A leucine exposed on a β-strand, with two asparagines and a tyrosine nearby, marked the site on mammalian fibroblast growth factor that was addressed by a helical minibinder of 66 residues.

Target sequence: GGDGGAFPPGHFKDPKRLYCKNGGFFLRIHPDGRVDGVREKSDPHVKLQLQAEERGVVSIKGVCANRYLAMKEDGRLLASKCVTDECFFFERLESNNYNTYRSRKYSSWYVALKRTGQYKLGSKTGPGQKAILFLPMSAKS

Starting binder: QLTPAEERRYREMERSVAERVREAAGGEGPVDQAEVREYLREVIIQRGYQEGNDALAIAMLRRLDQ

Predicted complex (target, then binder):
């Protein structure tokens, strides 16, 4: 089979918005590191850079905030100025063509938004939930 | 270059992607075909990675570019 170098790295050059199926919120990374969701796609803090660390593993950076999404050991989501081992997520295309983002370090837990727009604590996440389903939509301009 | 079964799979993927793009745009109005094309490209690449079938992924990308 091929390796990751045989395909264009589709995430590297273009920013994305991550649309969550659960309530239609876009993942937002605030300049102070808070993480939540907002329905307004024009919000400047929903522009994210997904960068491949390796095949199927990404970091998620708020373009404006210049901070990396991190999953903490207690399941909190926050965004860090520095890349750490808590900043990497398995990006998986599910059979319904939504993506999930599962913490590489805390590998039972997913990036998720509640129907309120607040993030869902990682320890309360799991397969089959709408809260973990995202569409990485182009955010050009 | 795609077999008939692969072409059916390609068309199913295309329909699913268009529905997802429509959903993310609010469920109303015409679907942005450029966005559908870009997202379908990503879906083809990711599925190729996950299935370990680079040859099929390359053939589907060629089909997309027709």
């Amino acid at each position: 089979g091929g390796d990751g170098g045989a395909f264009p790295p589709g995430h590297f050059k273009d920013p994305k918005r991550l649309y969550c199926k659960n309530g239609g919120f876009f993942l937002r990374i605030h300049p102070d590191g808070r993480v939540d969701g907002v329905r307004e796609k024009s919000d400047p803090h929903v522009k994210l850079q997904l960068q491949a660390e390796e095949r199927g593993v990404v970091s998620i950076k708020g373009v404006c905030a210049n901070r990396y999404l991190a999953m903490k050991e207690d399941g909190r989501l926050l965004a860090s100025k520095c890349v750490t081992d808590e900043c990497f997520f398995f990006e998986r295309l599910e059979s319904n063509n939504y993506n999930t983002y599962r913490s590489r370090k805390y590998s039972s837990w997913y990036v998720a938004l509640k129907r309120t727009g607040q993030y869902k604590l990682g320890s309360k996440t799991g397969p089959g939930q709408k809260a973990i389903l995202f569409l990485p939509m182009s955010a050009k301009s | 270059q795609l077999t008939p079964a692969e072409e059916r799979r390609y068309r199913e993927m295309e329909r699913s992607v268009a529905e997802r793009v429509r959903e993310a745009a609010g469920g109303e109005g015409p679907v942005d075909q450029a966005e559908v094309r870009e997202y379908l490209r990503e879906v083809i690449i990711q599925r190729g990675y996950q299935e370990g079938n680079d040859a099929l992924a390359i053939a589907m990308l060629r089909r997309l570019d027709q």

Every structure here was predicted, and every outcome came from a computed assessment of the interface rather than a measurement.

## Mutant Y49F

Y49F, in binder helix 2, ranked about the same as the starting design. Like tyrosine, phenylalanine lay against target Phe7 and Arg55, suggesting that the hydroxyl contributed little. New hydrogen bonds, from its backbone to Arg55 and from binder Arg47 to the target Glu94 backbone, brought no clear benefit. The starting design remained the current lead.

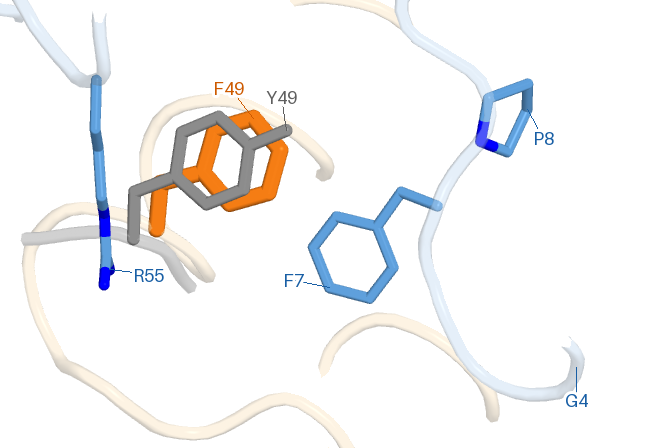
Y49F, with the old side chain gray, the new one orange, and target Phe7, Pro8 and Arg55 blue. Throughout, dashed lines are the polar contacts of just the one model drawn; the description keeps to bonds found in a majority of the models.

## Mutant S16L

In helix 1, S16L ranked worse. Serine had hydrogen-bonded to target Asn97, whereas leucine could only rest against it, and binder Val21 lost contact with target Met137. A small polar group probably suited the asparagine's amide better.

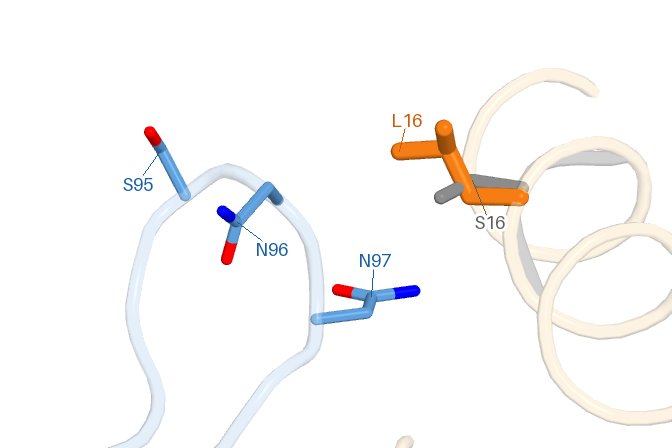
S16L beside target Ser95, Asn96 and Asn97.

## Mutant Q50T

The helix 2 edit Q50T ranked far worse. Glutamine had both packed against target Leu93 and hydrogen-bonded to its backbone. The mutant could not be placed reliably, but the shorter, β-branched threonine plausibly lacked the necessary reach.

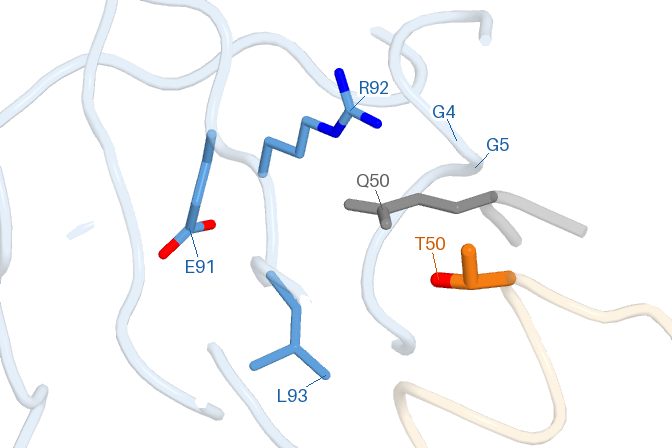
Q50T near target Glu91, Arg92 and Leu93.

## Mutant E23K

Reversing a charge in helix 1 with E23K made the design rank far worse. Glutamate had formed a salt bridge with target Lys21 and a hydrogen bond with Tyr98. Repulsion between the lysines may have contributed, although the mutant's position was too uncertain to confirm this.

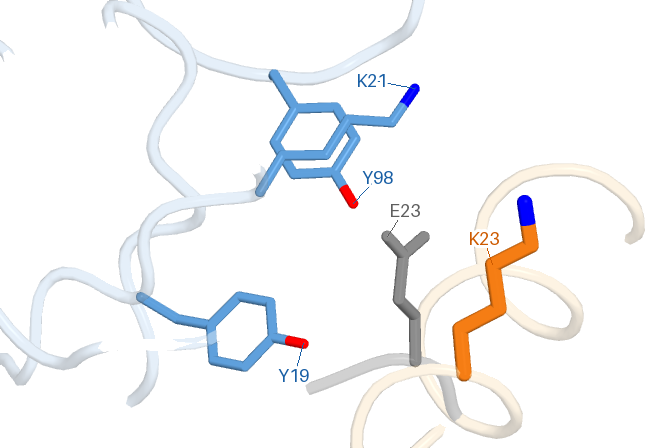
E23K with target Tyr19, Lys21 and Tyr98.

## Mutant E23V

E23V also ranked far worse, and gave no dependable model of the complex. Valine could make neither of glutamate's polar contacts, and its β-branching is unfavorable in helices. The result did not separate these possible costs.

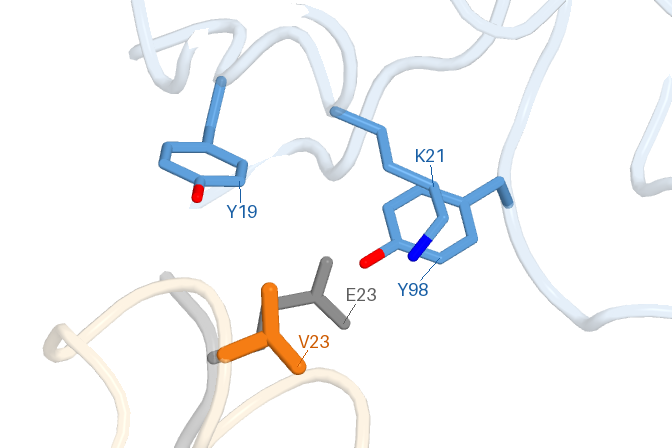
E23V with target Tyr19, Lys21 and Tyr98.

## Mutant R47M

With R47M in helix 2, the design ranked worse. Arginine had lain against target Leu93 and hydrogen-bonded to Asn97, while methionine only grazed the leucine. Binder Val21 again lost contact with target Met137. Arginine's long stem and polar tip apparently matched this mixed surface better.

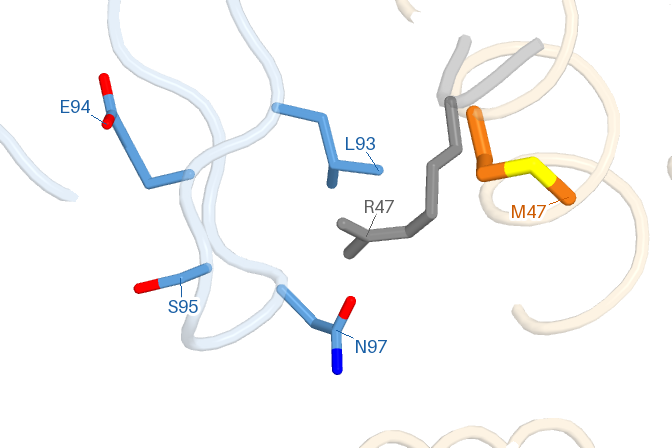
R47M near target Leu93, Glu94 and Asn97.

## Mutant Q50H

Q50H ranked far worse than the current lead. No reliable arrangement emerged to replace glutamine's contacts with target Leu93. Histidine can form hydrogen bonds, so this result and that of threonine suggested that glutamine's length and geometry mattered beyond polarity alone.

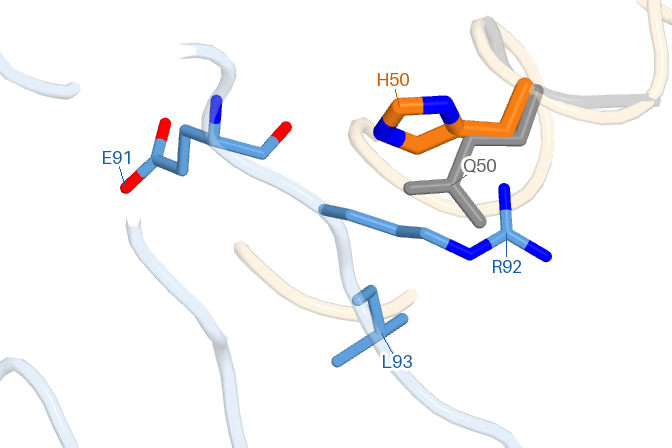
Q50H laid onto the earlier design's pose, beside target Glu91, Arg92 and Leu93.

## Mutant A57Y

The helix 3 mutant A57Y ranked worse. Alanine had sat against target Phe7, perhaps leaving too little room for a ring. Crowding remained a guess, since the mutant's placement was uncertain.

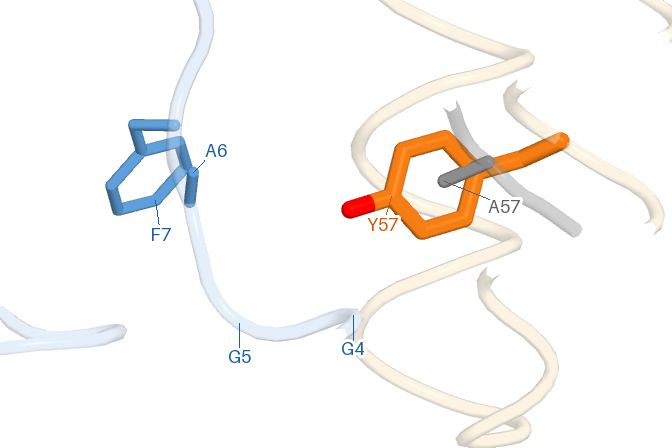
A57Y near target Gly5, Ala6 and Phe7.

## Mutant M13Y

M13Y, in helix 1, ranked far worse. Methionine had made no consistent contact with the target, and the mutant yielded no trustworthy complex. The contacts did not explain the loss.

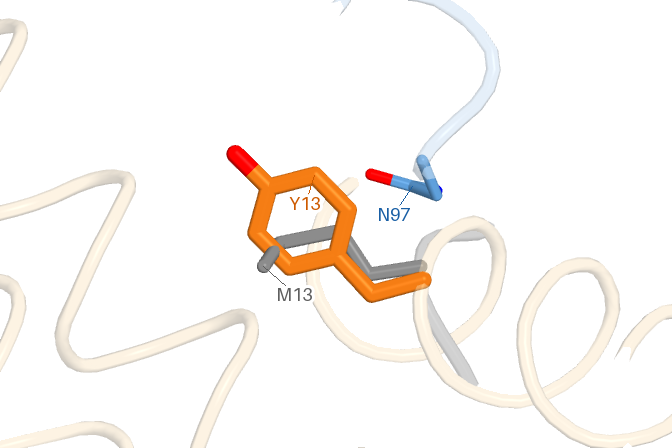
M13Y with target Asn97.

## Mutant E38A

E38A, in helix 2, left the ranking essentially unchanged. Glutamate and alanine each only brushed target Ser138, so there seemed little to lose. The starting design was still the current lead.

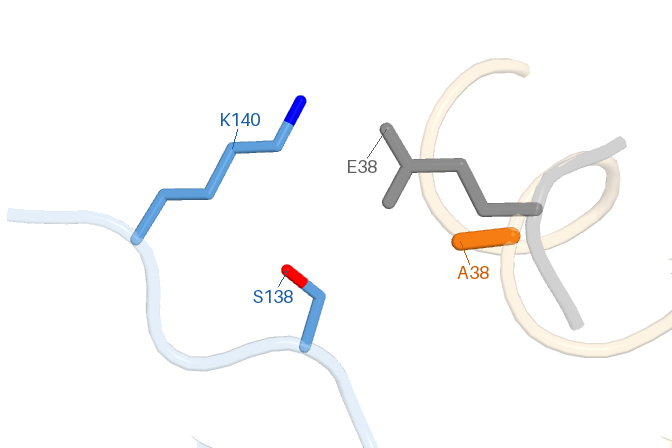
E38A near target Ser138 and Lys140.

## Mutant Y49R

Y49R ranked better and became the current lead. Tyrosine had packed against target Phe7 and Arg55. Arginine kept the Phe7 contact, reached Pro9 and hydrogen-bonded to the Pro8 backbone, while its own backbone bonded to Arg55.

Elsewhere, the binder Glu23 backbone bonded to target Tyr19, binder Tyr39 met target Met137, and binder Arg47 bonded to the target Glu94 backbone. The Arg55 and Glu94 bonds had also appeared in Y49F without benefit, so the reach of a flexible hydrogen-bond donor into the proline loop was a likelier explanation.

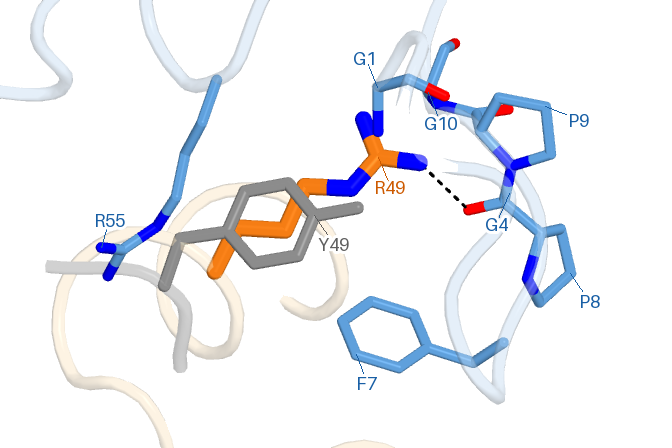
Y49R among target Phe7, Pro8, Pro9 and Arg55.

## Mutant Y39R

Added to Y49R, the helix 2 edit Y39R ranked far better and was carried forward. In the preceding lead, tyrosine had rested on target Leu135, Pro136 and Met137. Arginine retained the first two and hydrogen-bonded to target Asn99 and the Asn97 backbone. Binder Glu35 also gained a bond to the target Ser138 backbone, while binder Ile58 left target Phe7. The improvement probably arose because arginine could cover nonpolar surface with its stem while donating hydrogen bonds from its tip.

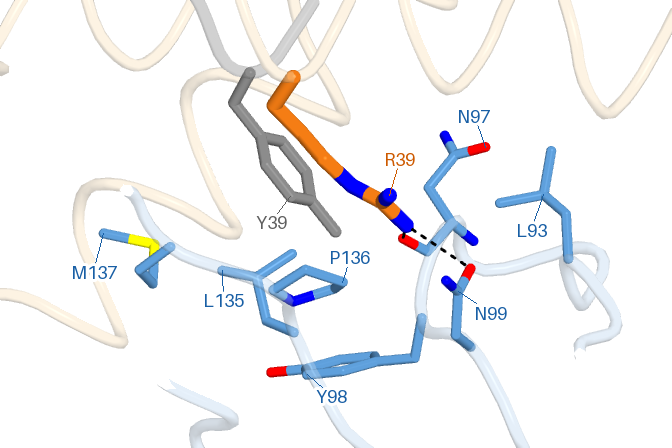
Y39R among target Asn97, Asn99, Leu135 and Pro136.

## Mutant R20V

R20V, in helix 1, ranked far worse than the current lead, Y39R+Y49R. Valine preserved the packing against target Tyr98 and Leu135 but lost arginine's hydrogen bond to the Asn96 backbone. Packing alone seemed insufficient, though valine's poor fit to a helix may also have mattered.

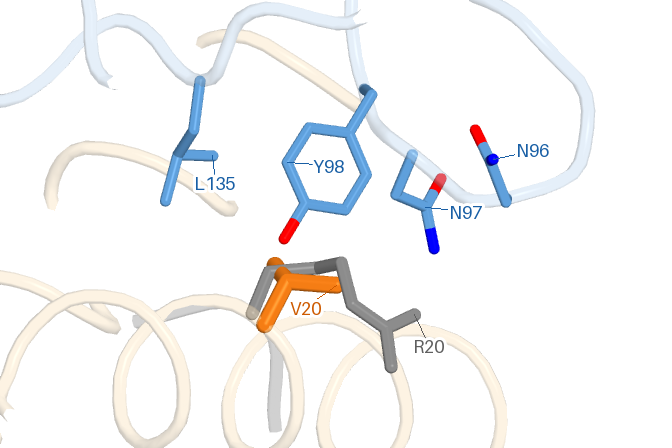
R20V beside target Asn96, Tyr98 and Leu135.

## Mutant Q46M

The design ranked better with Q46M in helix 2, and this edit joined the current lead. Glutamine had by then contacted only target Leu93, whereas methionine spread across Glu91, Arg92, Leu93 and Asn99. A flexible nonpolar chain probably fitted the leucine and its neighbors' carbon atoms more closely.

Binder Glu38 also gained a salt bridge to target Lys16. Meanwhile, binder Ile45 and Asp54 lost contact with target Pro8 and Phe7, respectively, and binder Arg49 lost its backbone bond to target Arg55.

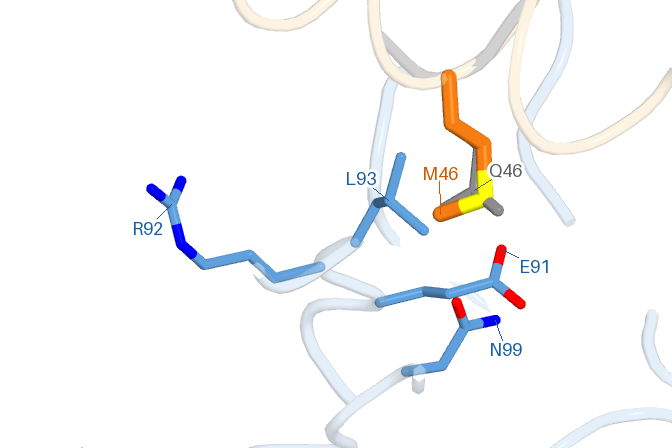
Q46M beside target Glu91, Arg92, Leu93 and Asn99.

## Mutant E42N

E42N, in helix 2, ranked level with the current lead and was not kept. Glutamate's salt bridge to target Lys16 disappeared, and asparagine found no lasting partner. Exposed salt bridges often contribute little, which may have applied here.

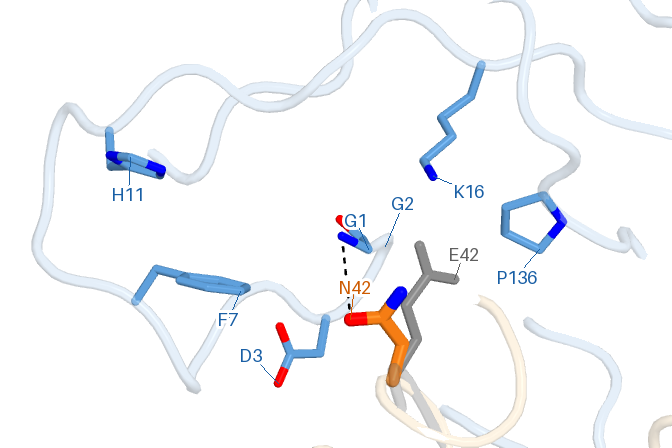
E42N near target His11, Lys16 and Pro136.

## Mutant E23L

E23L made no appreciable difference to the ranking, and the current lead stood. Leucine merely skimmed target Tyr19, giving up the backbone bond to it, the Lys21 salt bridge and the Tyr98 hydrogen bond. Those contacts thus appeared dispensable in this design. Leucine suits helices better than valine and lacks lysine's charge, but those edits had been tested in the starting design, so the improved interface might instead have cushioned the loss.

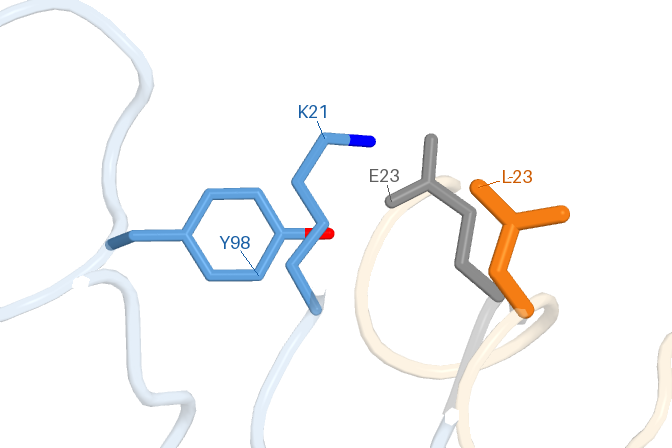
E23L with target Lys21 and Tyr98.

## Mutant E42Q

E42Q ranked about the same and was not retained. Glutamine exchanged the salt bridge for glancing contacts with target Lys16 and Pro136. As with asparagine, the result suggested that this position did not need a charge.

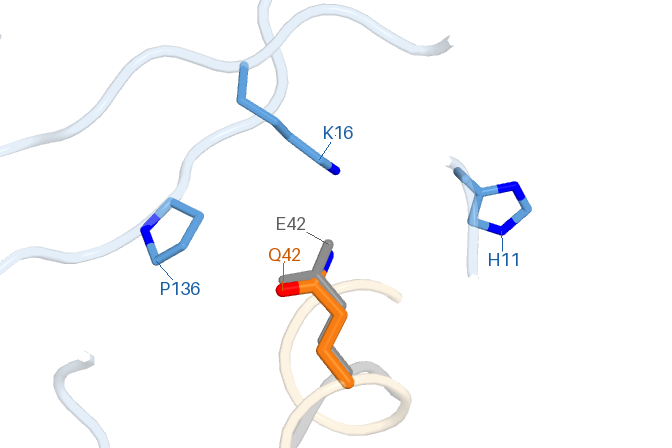
E42Q near target His11, Lys16 and Pro136.

## What the target favored

The best design overall was Y39R+Q46M+Y49R, which ranked far better than the start and had a confidently predicted interface.

Final binder: QLTPAEERRYREMERSVAERVREAAGGEGPVDQAEVRERLREVIIMRGRQEGNDALAIAMLRRLDQ

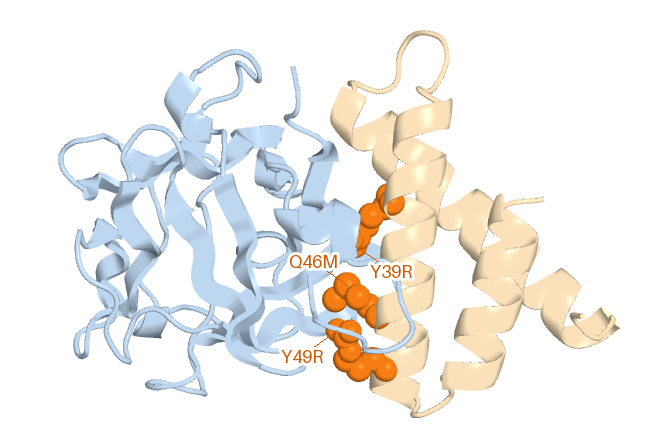
The final complex, with the target pale blue, the binder pale orange and the side chains of Y39R+Q46M+Y49R as orange spheres.

The predictions favored a binder that covered target Leu93 and hydrogen-bonded to the backbone and asparagines nearby. On binder helix 2, this meant a flexible nonpolar methionine at 46, glutamine at 50, and arginines at 39 and 47 that combined packing with hydrogen bonding. On helix 1, it meant a small polar serine at 16 and a long donor, arginine, at 20. Arginine was also preferred at binder position 49, though the reason was less secure: in the final model it had left the proline loop and lay against the like-charged target Arg55.

Binder glutamates 38, 42 and 23 each tolerated an edit, but 38 was tested only before its salt bridge formed, and 23 accepted only leucine, in the improved design. The predictions disfavored nonpolar replacements at binder positions 16, 20 and 47, threonine or histidine at 50, bulky tyrosine at 13 or 57, and, at least in the starting design, lysine or valine at 23.